# Designing a minibinder against a Hyphomicrobiales winged helix-turn-helix protein

The target is a winged helix-turn-helix domain-containing protein from Hyphomicrobiales, possibly just one domain of it.

Target sequence: MSNPRVAVDLPTNTVRIGEMSVQTTPTVAELIHCLAADAPQPVALDLLIARLAGWRKPMEAVTLRSHITAARKTIGPLGAEIVNIRAKGWYLKVPA

Starting binder: MSFKKLSKEEVKFLAEIMRLINPNSKITEEDIRLAFEGDESAILKLQSEYEKAKKKGSSGKGKEILKDPEIKFAFVKLGYFLQYQIIKIKKSQ

Modelled complex:
């Protein structure tokens, strides 16, 4: 992980930023985990869908975008943002 | 990639996809199971067979098989899983 202030514990679906943490859904935790791993490099839509969808259950882009909305609500209170870069995807921005 | 373990049905499905795209594939269900459990030898074997399948999937019967959206999605997702695992192996060396 490129930012030591960010930790995602997938077994408990817990996202920690600095000293604050929040428990969320498995899908949102995995989404944040994926963004944190590549930050600040954006992660493209198709890659996020491939990471989050089941092996036989393709995910629609609108469903992914609703997960992005949920992730923003989850981590906003912790001071983090999910920034969209047009044509590139999304990245996790964590305050210093 | 999003889960550590595959169901028996998922392992069977991925093995079948590999054989459909490349009839000469040497990948087995056990190889896939071990790869998703983190076995490096199995991951490297699956990566090698994946690259062969990807080459065959760009034309001919492989291309026709990849027109099925369920098969294509799973094959692409398998590629992302392998990319992640290969990077992890290189970092541990």
């Amino acid at each position: 992980m490129s930012n030591p202030r960010v930790a995602v514990d997938l077994p408990t679906n817990t996202v920690r930023i600095g000293e604050m943490s929040v428990q969320t859904t498995p899908t949102v935790a995995e989404l944040i985990h994926c963004l944190a791993a590549d930050a600040p490099q954006p992660v493209a839509l198709d890659l996020l869908i491939a990471r989050l969808a089941g092996w036989r259950k393709p995910m629609e882009a609108v469903t992914l975008r609703s997960h992005i909305t949920a992730a923003r609500k989850t981590i906003g209170p912790l001071g983090a943002e999910i920034v969209n870069i047009r044509a590139k995807g999304w990245y996790l921005k964590v305050p210093a | 990639m999003s889960f550590k373990k595959l169901s028996k049905e998922e392992v069977k499905f991925l093995a079948e996809i590999m054989r459909l795209i490349n009839p000469n594939s040497k990948i087995t269900e056990e190889d896939i199971r071990l790869a998703f459990e983190g076995d490096e030898s199995a991951i490297l074997k699956l990566q090698s067979e994946y690259e062969k399948a990807k080459k065959k999937g760009s034309s001919g019967k492989g291309k026709e098989i990849l027109k099925d959206p369920e098969i294509k999605f799973a094959f692409v997702k398998l590629g992302y899983f392998l990319q992640y695992q290969i990077i992890k192996i290189k970092k541990s060396q």

Every structure here is predicted, and every verdict on binding is computed from those models rather than measured.

## Candidate 1

Combining p.Ser2Tyr and p.Phe13Glu is predicted to be deleterious. In the starting binder, Ser2 is a loop residue with no regular partner, while Phe13 in helix 1 lies against the target's Arg56. Glutamate could in principle pair with arginine, but this candidate cannot be placed reliably on the target. Losing the ring's broad surface may be the problem.

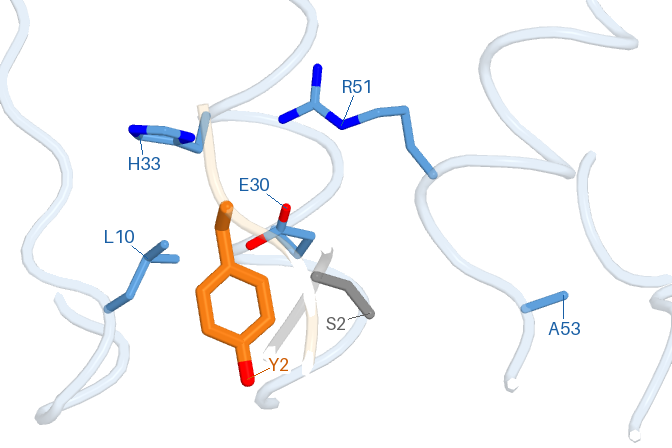
The p.Ser2Tyr variant overlaid on the earlier pose near target Glu30, His33 and Arg51, with the old side chain gray, the new one orange and target residues blue. Only one of the repeated predictions is pictured each time, with dashes for its possible hydrogen bonds; the text follows the consensus of the predictions, so the two can differ.

## Candidate 2

The mutations p.Ser2Ala and p.Lys77Leu are expected to hurt. The binder's Lys77, in helix 5, hydrogen-bonds to the backbone of target Ala50 and Ala53 and rests against Trp55. A leucine side chain cannot make those bonds, which plausibly explains why the binding mode becomes uncertain.

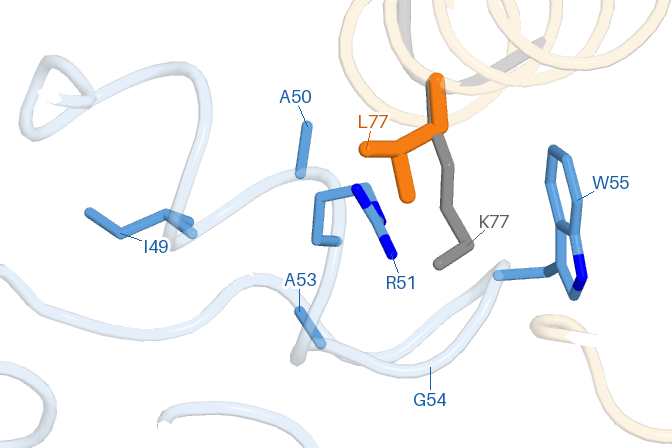
The p.Lys77Leu variant overlaid on the earlier pose, beside target Ala50, Ala53 and Trp55.

## Candidate 3

Together, p.Ser2Glu and p.Phe13Arg are predicted to be neutral, so the starting design remains the incumbent. The binder's Glu2 only grazes target Leu10 and His33. Its Arg13 keeps the contact with target Arg56 and hydrogen-bonds to the Trp55 backbone, but also brings two positive charges together. These effects may cancel.

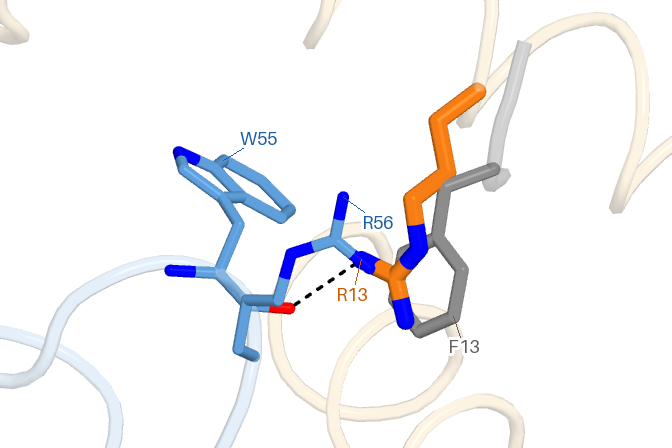
The p.Phe13Arg mutation with target Trp55 and Arg56.

## Candidate 4

With p.Leu6Lys and p.Ala74Thr, the modelled interface deteriorates. The binder's loop residue Leu6 lies against target Trp55, which Ala74 in helix 5 just brushes. The candidate has no dependable pose. Either a charge or a larger, branched side chain could disturb the nonpolar surroundings of that tryptophan.

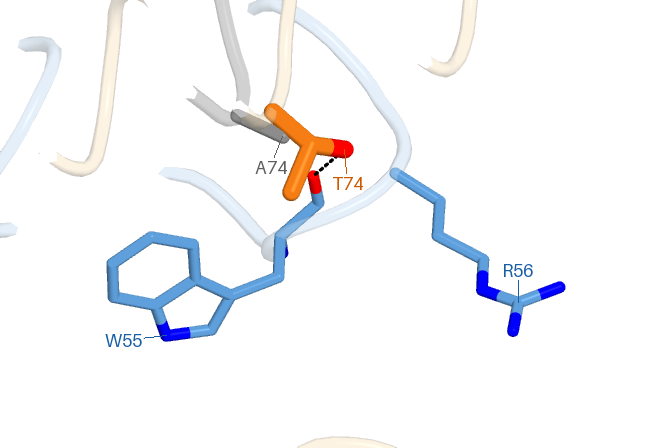
The p.Ala74Thr mutation near target Trp55 and Arg56.

## Candidate 5

The pair p.Ala74Ile and p.Leu78Val is predicted to be deleterious. Both positions are in binder helix 5, where Leu78 sits against target Trp55, and no clear binding mode survives. The new residues are hydrophobic, but both branch at the beta carbon, which suits a helix less well and may misshape the space for the tryptophan.

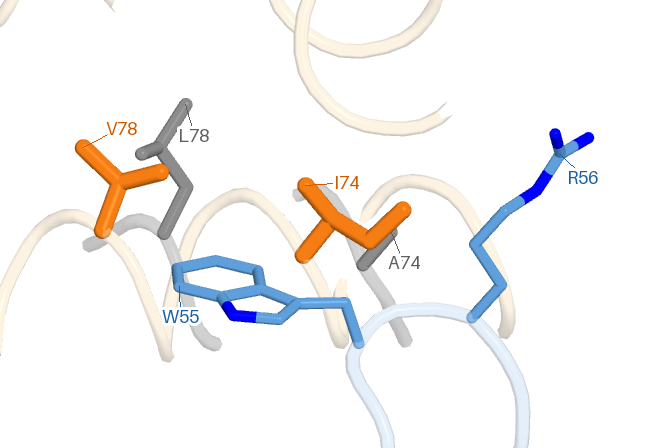
The p.Ala74Ile and p.Leu78Val mutations near target Trp55 and Arg56.

## Candidate 6

Introducing p.Phe73His and p.Phe81Met into helix 5 is expected to help, and this becomes the incumbent. The binder's Phe73 touches target Ile49, Ala50, Ala53 and Pro58. Its replacement keeps Ile49 and Pro58 and adds a hydrogen bond to the Gly54 backbone, so a polar ring seems suited to this loop.

Meanwhile, the binder's flexible Met81 settles against target Trp55, which Phe81 only skims, and Lys77 gains contact with target Ala50. Either mutation could supply the benefit.

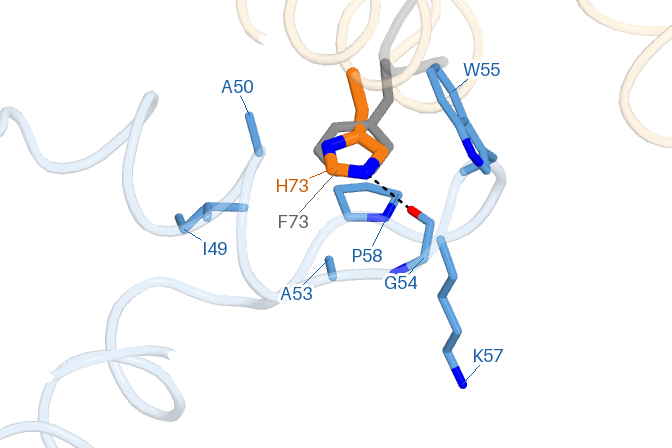
The p.Phe73His mutation with target Ile49, Gly54 and Pro58.

## Candidate 7

After p.Glu10Phe and p.Met81Tyr, the modelled interface deteriorates sharply. The binder's Glu10, in helix 1, and Met81 both contact target Trp55 in the incumbent, whereas the candidate has no trustworthy placement. Aromatic rings can stack with tryptophan, but here they may crowd a site that flexible chains already fill.

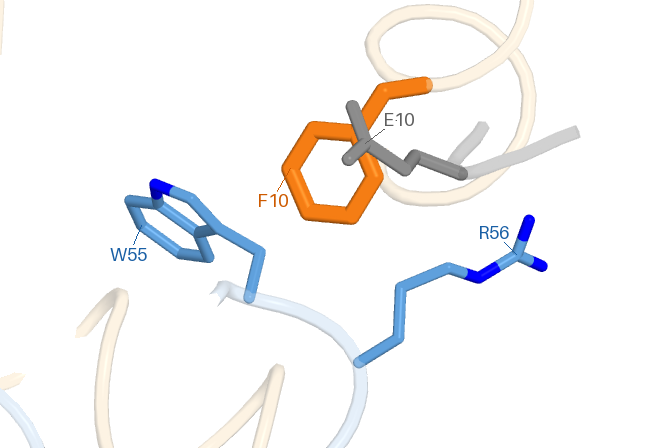
The p.Glu10Phe mutation beside target Trp55 and Arg56.

## Candidate 8

The mutations p.Lys61Asp and p.His73Lys are predicted to be strongly deleterious. The binder's Lys61, in helix 4, has no lasting target contact, so suspicion falls on position 73. Lysine there removes the ring from target Pro58 and adds positive charge near Arg56 and Lys57. The pose is too uncertain to confirm this explanation.

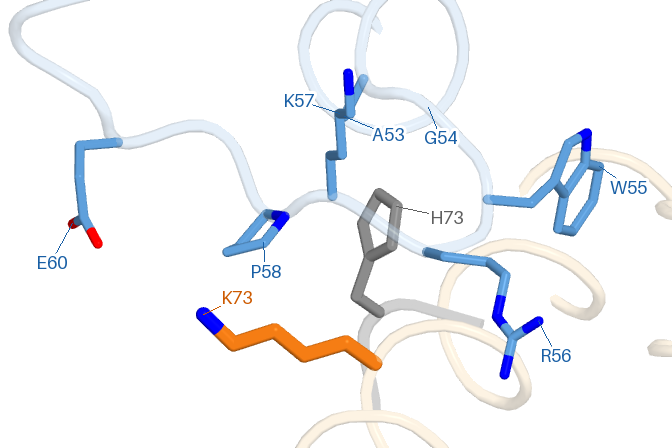
The p.His73Lys mutation near target Gly54, Arg56, Lys57 and Pro58.

## Candidate 9

Pairing p.Met1Ala with p.Phe13Tyr leaves the modelled interface essentially unchanged, and the incumbent stays. Shortening the binder's Met1 gives up contacts with target His33 and Arg51. Its Tyr13 lies against target Arg56 as phenylalanine does, and His73 picks up target Lys57. The terminal methionine looks dispensable, although a small loss could be offset elsewhere.

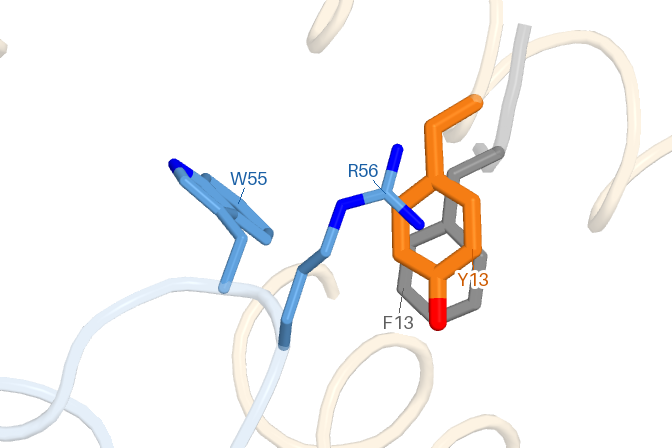
The p.Phe13Tyr mutation with target Trp55 and Arg56.

## Candidate 10

Combining p.Phe36Leu and p.Ala74Ile is expected to hurt badly. The binder's Phe36 reaches from helix 2 to target Trp55, so this pair removes a ring from one neighbor of the tryptophan and enlarges another. No reliable pose remains. Isoleucine at 74 has now lost with different partners, hinting that space there is tight.

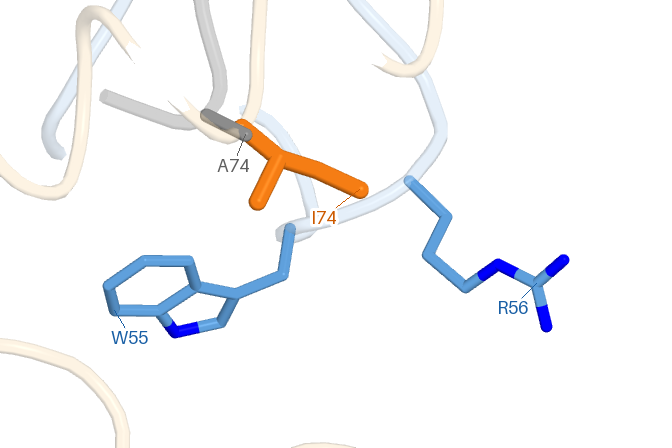
The p.Ala74Ile mutation near target Trp55 and Arg56.

## Candidate 11

With p.Glu70Ile and p.Tyr84Glu in helix 5, the modelled interface improves, and both are carried forward. The binder's Glu70 forms a salt bridge with target Arg56. Isoleucine gives that up but makes nonpolar contact with both Arg56 and Pro58. At binder position 84, where tyrosine has no consistent partner, glutamate forms a salt bridge with target Arg51.

The binder's Tyr80 also gains a hydrogen bond to target Asp46, and its Phe13 reaches Trp55. Apparently the Arg56 salt bridge is expendable, at least alongside these gains.

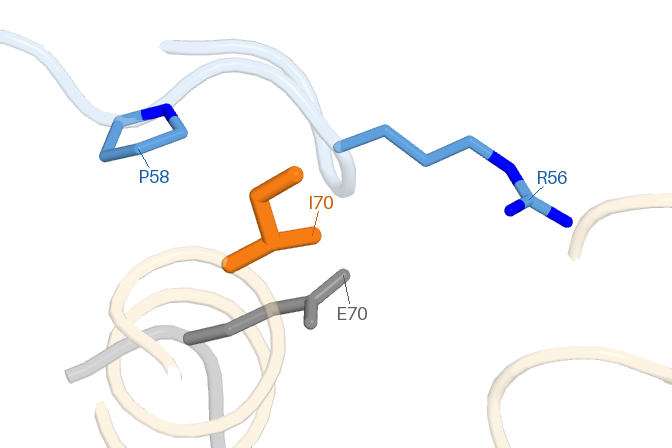
The p.Glu70Ile mutation with target Arg56 and Pro58.

## Candidate 12

The pair p.Glu10Lys and p.Leu78Ile is predicted to be highly deleterious. Both original binder residues touch target Trp55, and the candidate's placement is unresolved. Reversing the charge at 10 may be unwelcome near a loop bearing Arg56 and Lys57, while moving the branch point at 78 may spoil the fit.

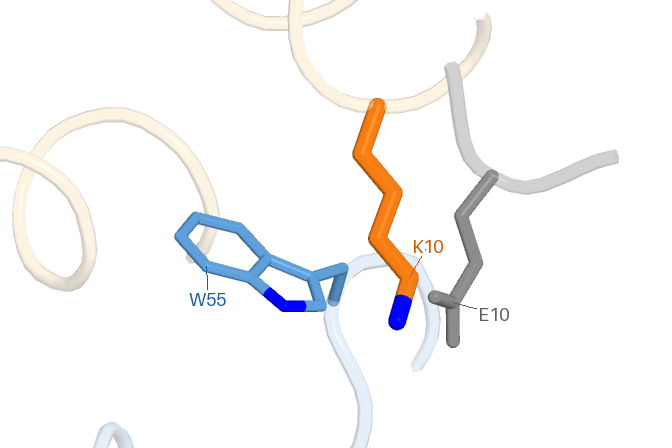
The p.Glu10Lys mutation beside target Trp55.

## Candidate 13

The mutations p.Leu14Tyr and p.Tyr80His are expected to hurt. In binder helix 1, Tyr14 makes only glancing contact with target Trp55, where leucine fits closely. The binder's Leu6, Phe36 and Leu78 also lose the tryptophan while Glu9 and His73 gain it, suggesting that it shifts out of its pocket. The shorter His80 keeps target Leu47 and Ala50 but loses Asp46, hydrogen bond included.

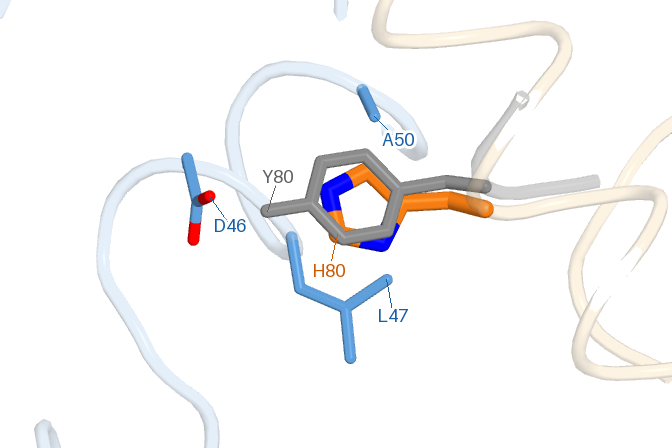
The p.Tyr80His mutation with target Asp46, Leu47 and Ala50.

## Candidate 14

With p.Leu78Ile and p.Tyr80Trp, the modelled interface deteriorates severely. The binder's Ile78 still contacts target Trp55, but Trp80 leaves Asp46, Leu47 and Ala50 for Arg51. The salt bridge from binder Glu84 to Arg51 disappears, as do the contacts of Phe36 with target Trp55 and Ile70 with target Arg56. The larger ring may fit poorly against the target helix and displace its neighbors.

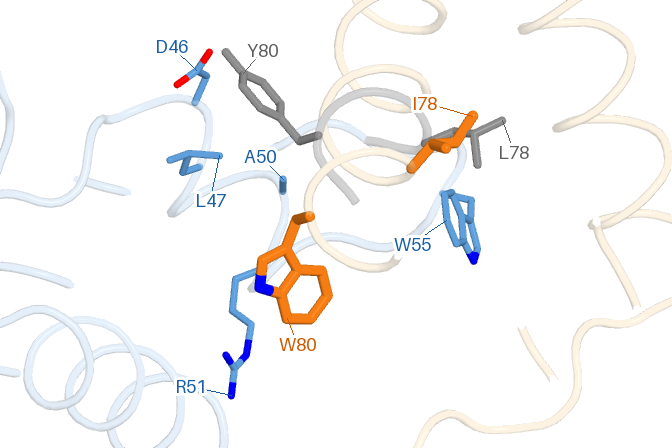
The p.Tyr80Trp and p.Leu78Ile mutations with target Asp46, Leu47, Ala50, Arg51 and Trp55.

## Candidate 15

Introducing p.Lys77Val and p.Met81Lys is predicted to be very deleterious. Both new binder residues still touch target Trp55, but valine loses the hydrogen bonds to the backbone of target Ala50 and Ala53. Together with candidate 2, this suggests that nonpolar contact cannot replace the lysine's amine. The new charge at 81 may add to the cost.

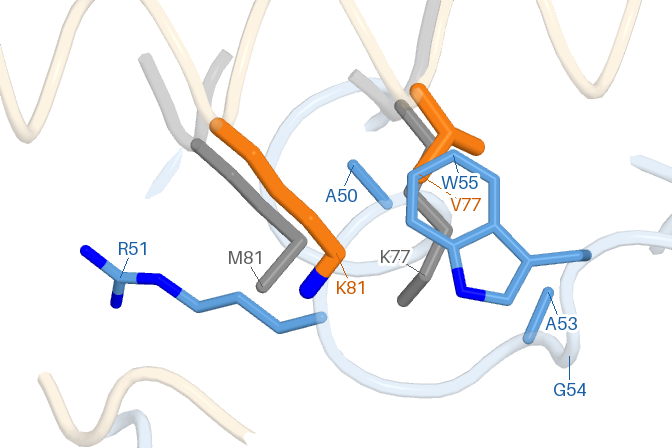
The p.Lys77Val and p.Met81Lys mutations with target Ala50, Ala53 and Trp55.

## Candidate 16

Together, p.His73Asn and p.Glu84Lys are expected to hurt considerably. The binder's Asn73 preserves both the hydrogen bond to target Gly54 and the contact with Pro58. Its Lys84, however, pairs with target Asp38 in place of Arg51, and its Tyr80 loses Asp46. The charge reversal looks the likelier cause, since the new salt bridge comes with a rearrangement along the target helix.

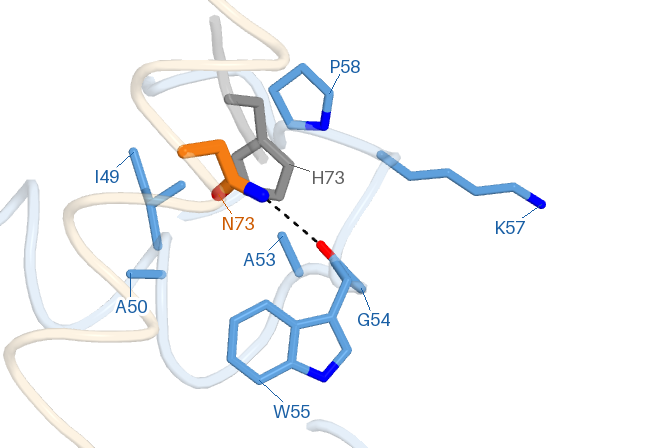
The p.His73Asn mutation with target Gly54 and Pro58.

## Candidate 17

The modelled interface deteriorates greatly with p.Phe13Ile and p.Ala74Ile, and no convincing pose emerges. The incumbent's Phe13 spans target Trp55 and Arg56, and isoleucine lacks the flat face shared by the tolerated tyrosine and arginine. Crowding at binder position 74 could equally be responsible.

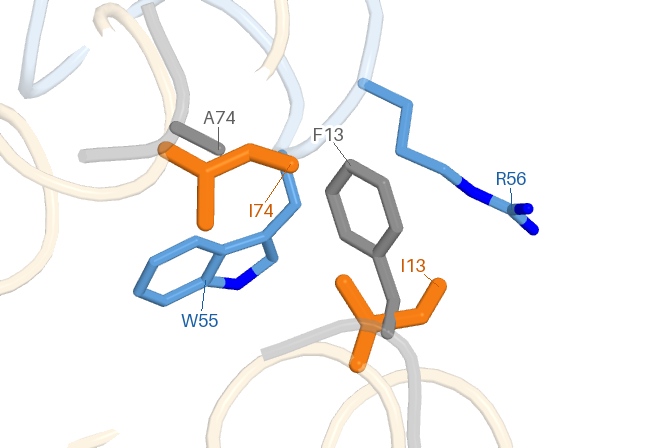
The p.Phe13Ile and p.Ala74Ile mutations near target Trp55 and Arg56.

## Candidate 18

The pair p.Leu6Pro and p.Val76Lys is predicted to be strongly beneficial, giving a new incumbent. In binder helix 5, Val76 has no stable target contact, whereas Lys76 forms a salt bridge with target Asp46.

Proline at 6 keeps the contact with target Trp55 and may stiffen the binder's N-terminal loop, whose Phe3 now lies against target Ala50 and Arg51. The binder's Phe13 and Met81 lose Trp55, evidently an affordable trade. How the gain divides between the mutations is unknown.

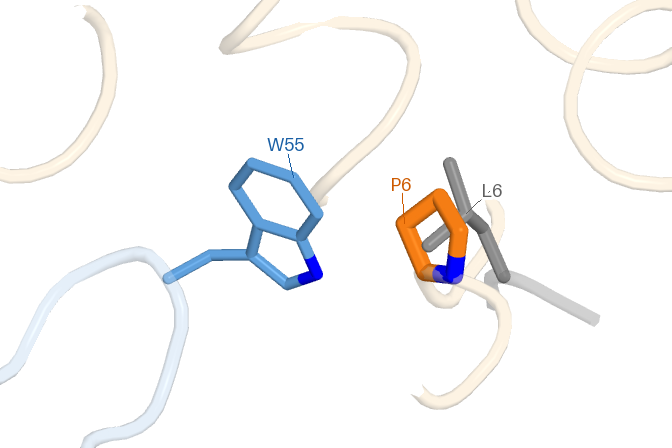
The p.Leu6Pro mutation beside target Trp55.

## Candidate 19

Combining p.Pro6Ile and p.Tyr80Lys is expected to hurt substantially. The binder's Ile6 scarcely reaches target Trp55, and its Phe3 loses Ala50 and Arg51, consistent with proline organizing that loop. Lys80 forms a salt bridge with target Asp46 and keeps Ala50, but loses Leu47. With binder Lys76 already serving Asp46, another charge may be poor compensation for the ring.

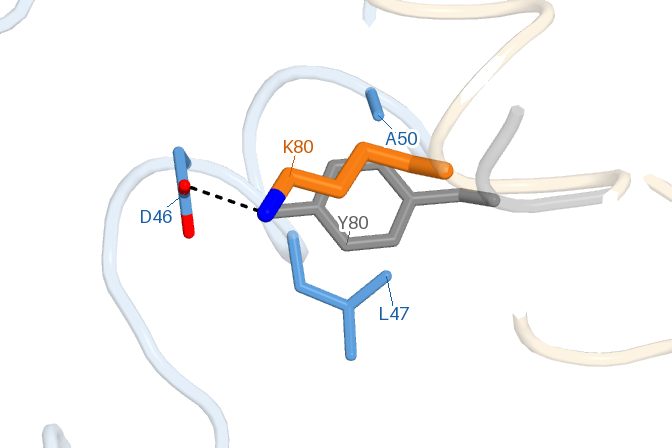
The p.Tyr80Lys mutation with target Asp46, Leu47 and Ala50.

## The final design and what the target wants

Candidate 18 is the best overall, with a confidently modelled interface predicted to be far better than the start. It carries p.Leu6Pro, p.Glu70Ile, p.Phe73His, p.Val76Lys, p.Phe81Met and p.Tyr84Glu.

Final binder: MSFKKPSKEEVKFLAEIMRLINPNSKITEEDIRLAFEGDESAILKLQSEYEKAKKKGSSGKGKEILKDPIIKHAFKKLGYMLQEQIIKIKKSQ

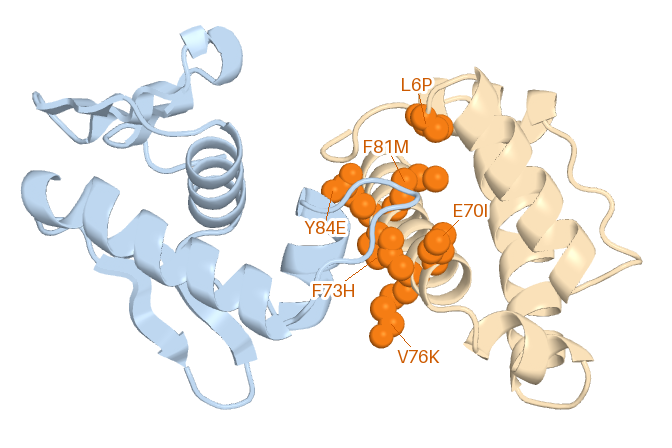
The final complex, with the target pale blue, the binder pale orange and the side chains that differ from the start as orange spheres.

Because the mutations come in pairs, preferences at single positions are inferences. The predictions favor a snug pocket for target Trp55, built from binder Pro6, Glu10, Leu14, Phe36, Lys77 and Leu78, with a small alanine at 74.

Along the rest of that target loop, they favor backbone hydrogen-bond donors on the binder: Lys77 for Ala50 and Ala53, and His73 for Gly54. Target Arg56 suits a flat side chain at binder position 13 and, together with Pro58, a nonpolar one at 70.

On the adjoining target helix, they favor binder Tyr80 over Leu47 and Ala50, with Phe3 against Ala50 and Arg51. Complementary charges surround these contacts: binder Lys76 for Asp46, Glu84 for Arg51 and Lys4 for Glu30.

The predictions disfavor added bulk or beta-branching around target Trp55, a nonpolar residue at binder position 77, replacing Tyr80, and lysine at 10, 73 or 84. New salt bridges look most useful when they come from previously idle positions and leave the central packing in place.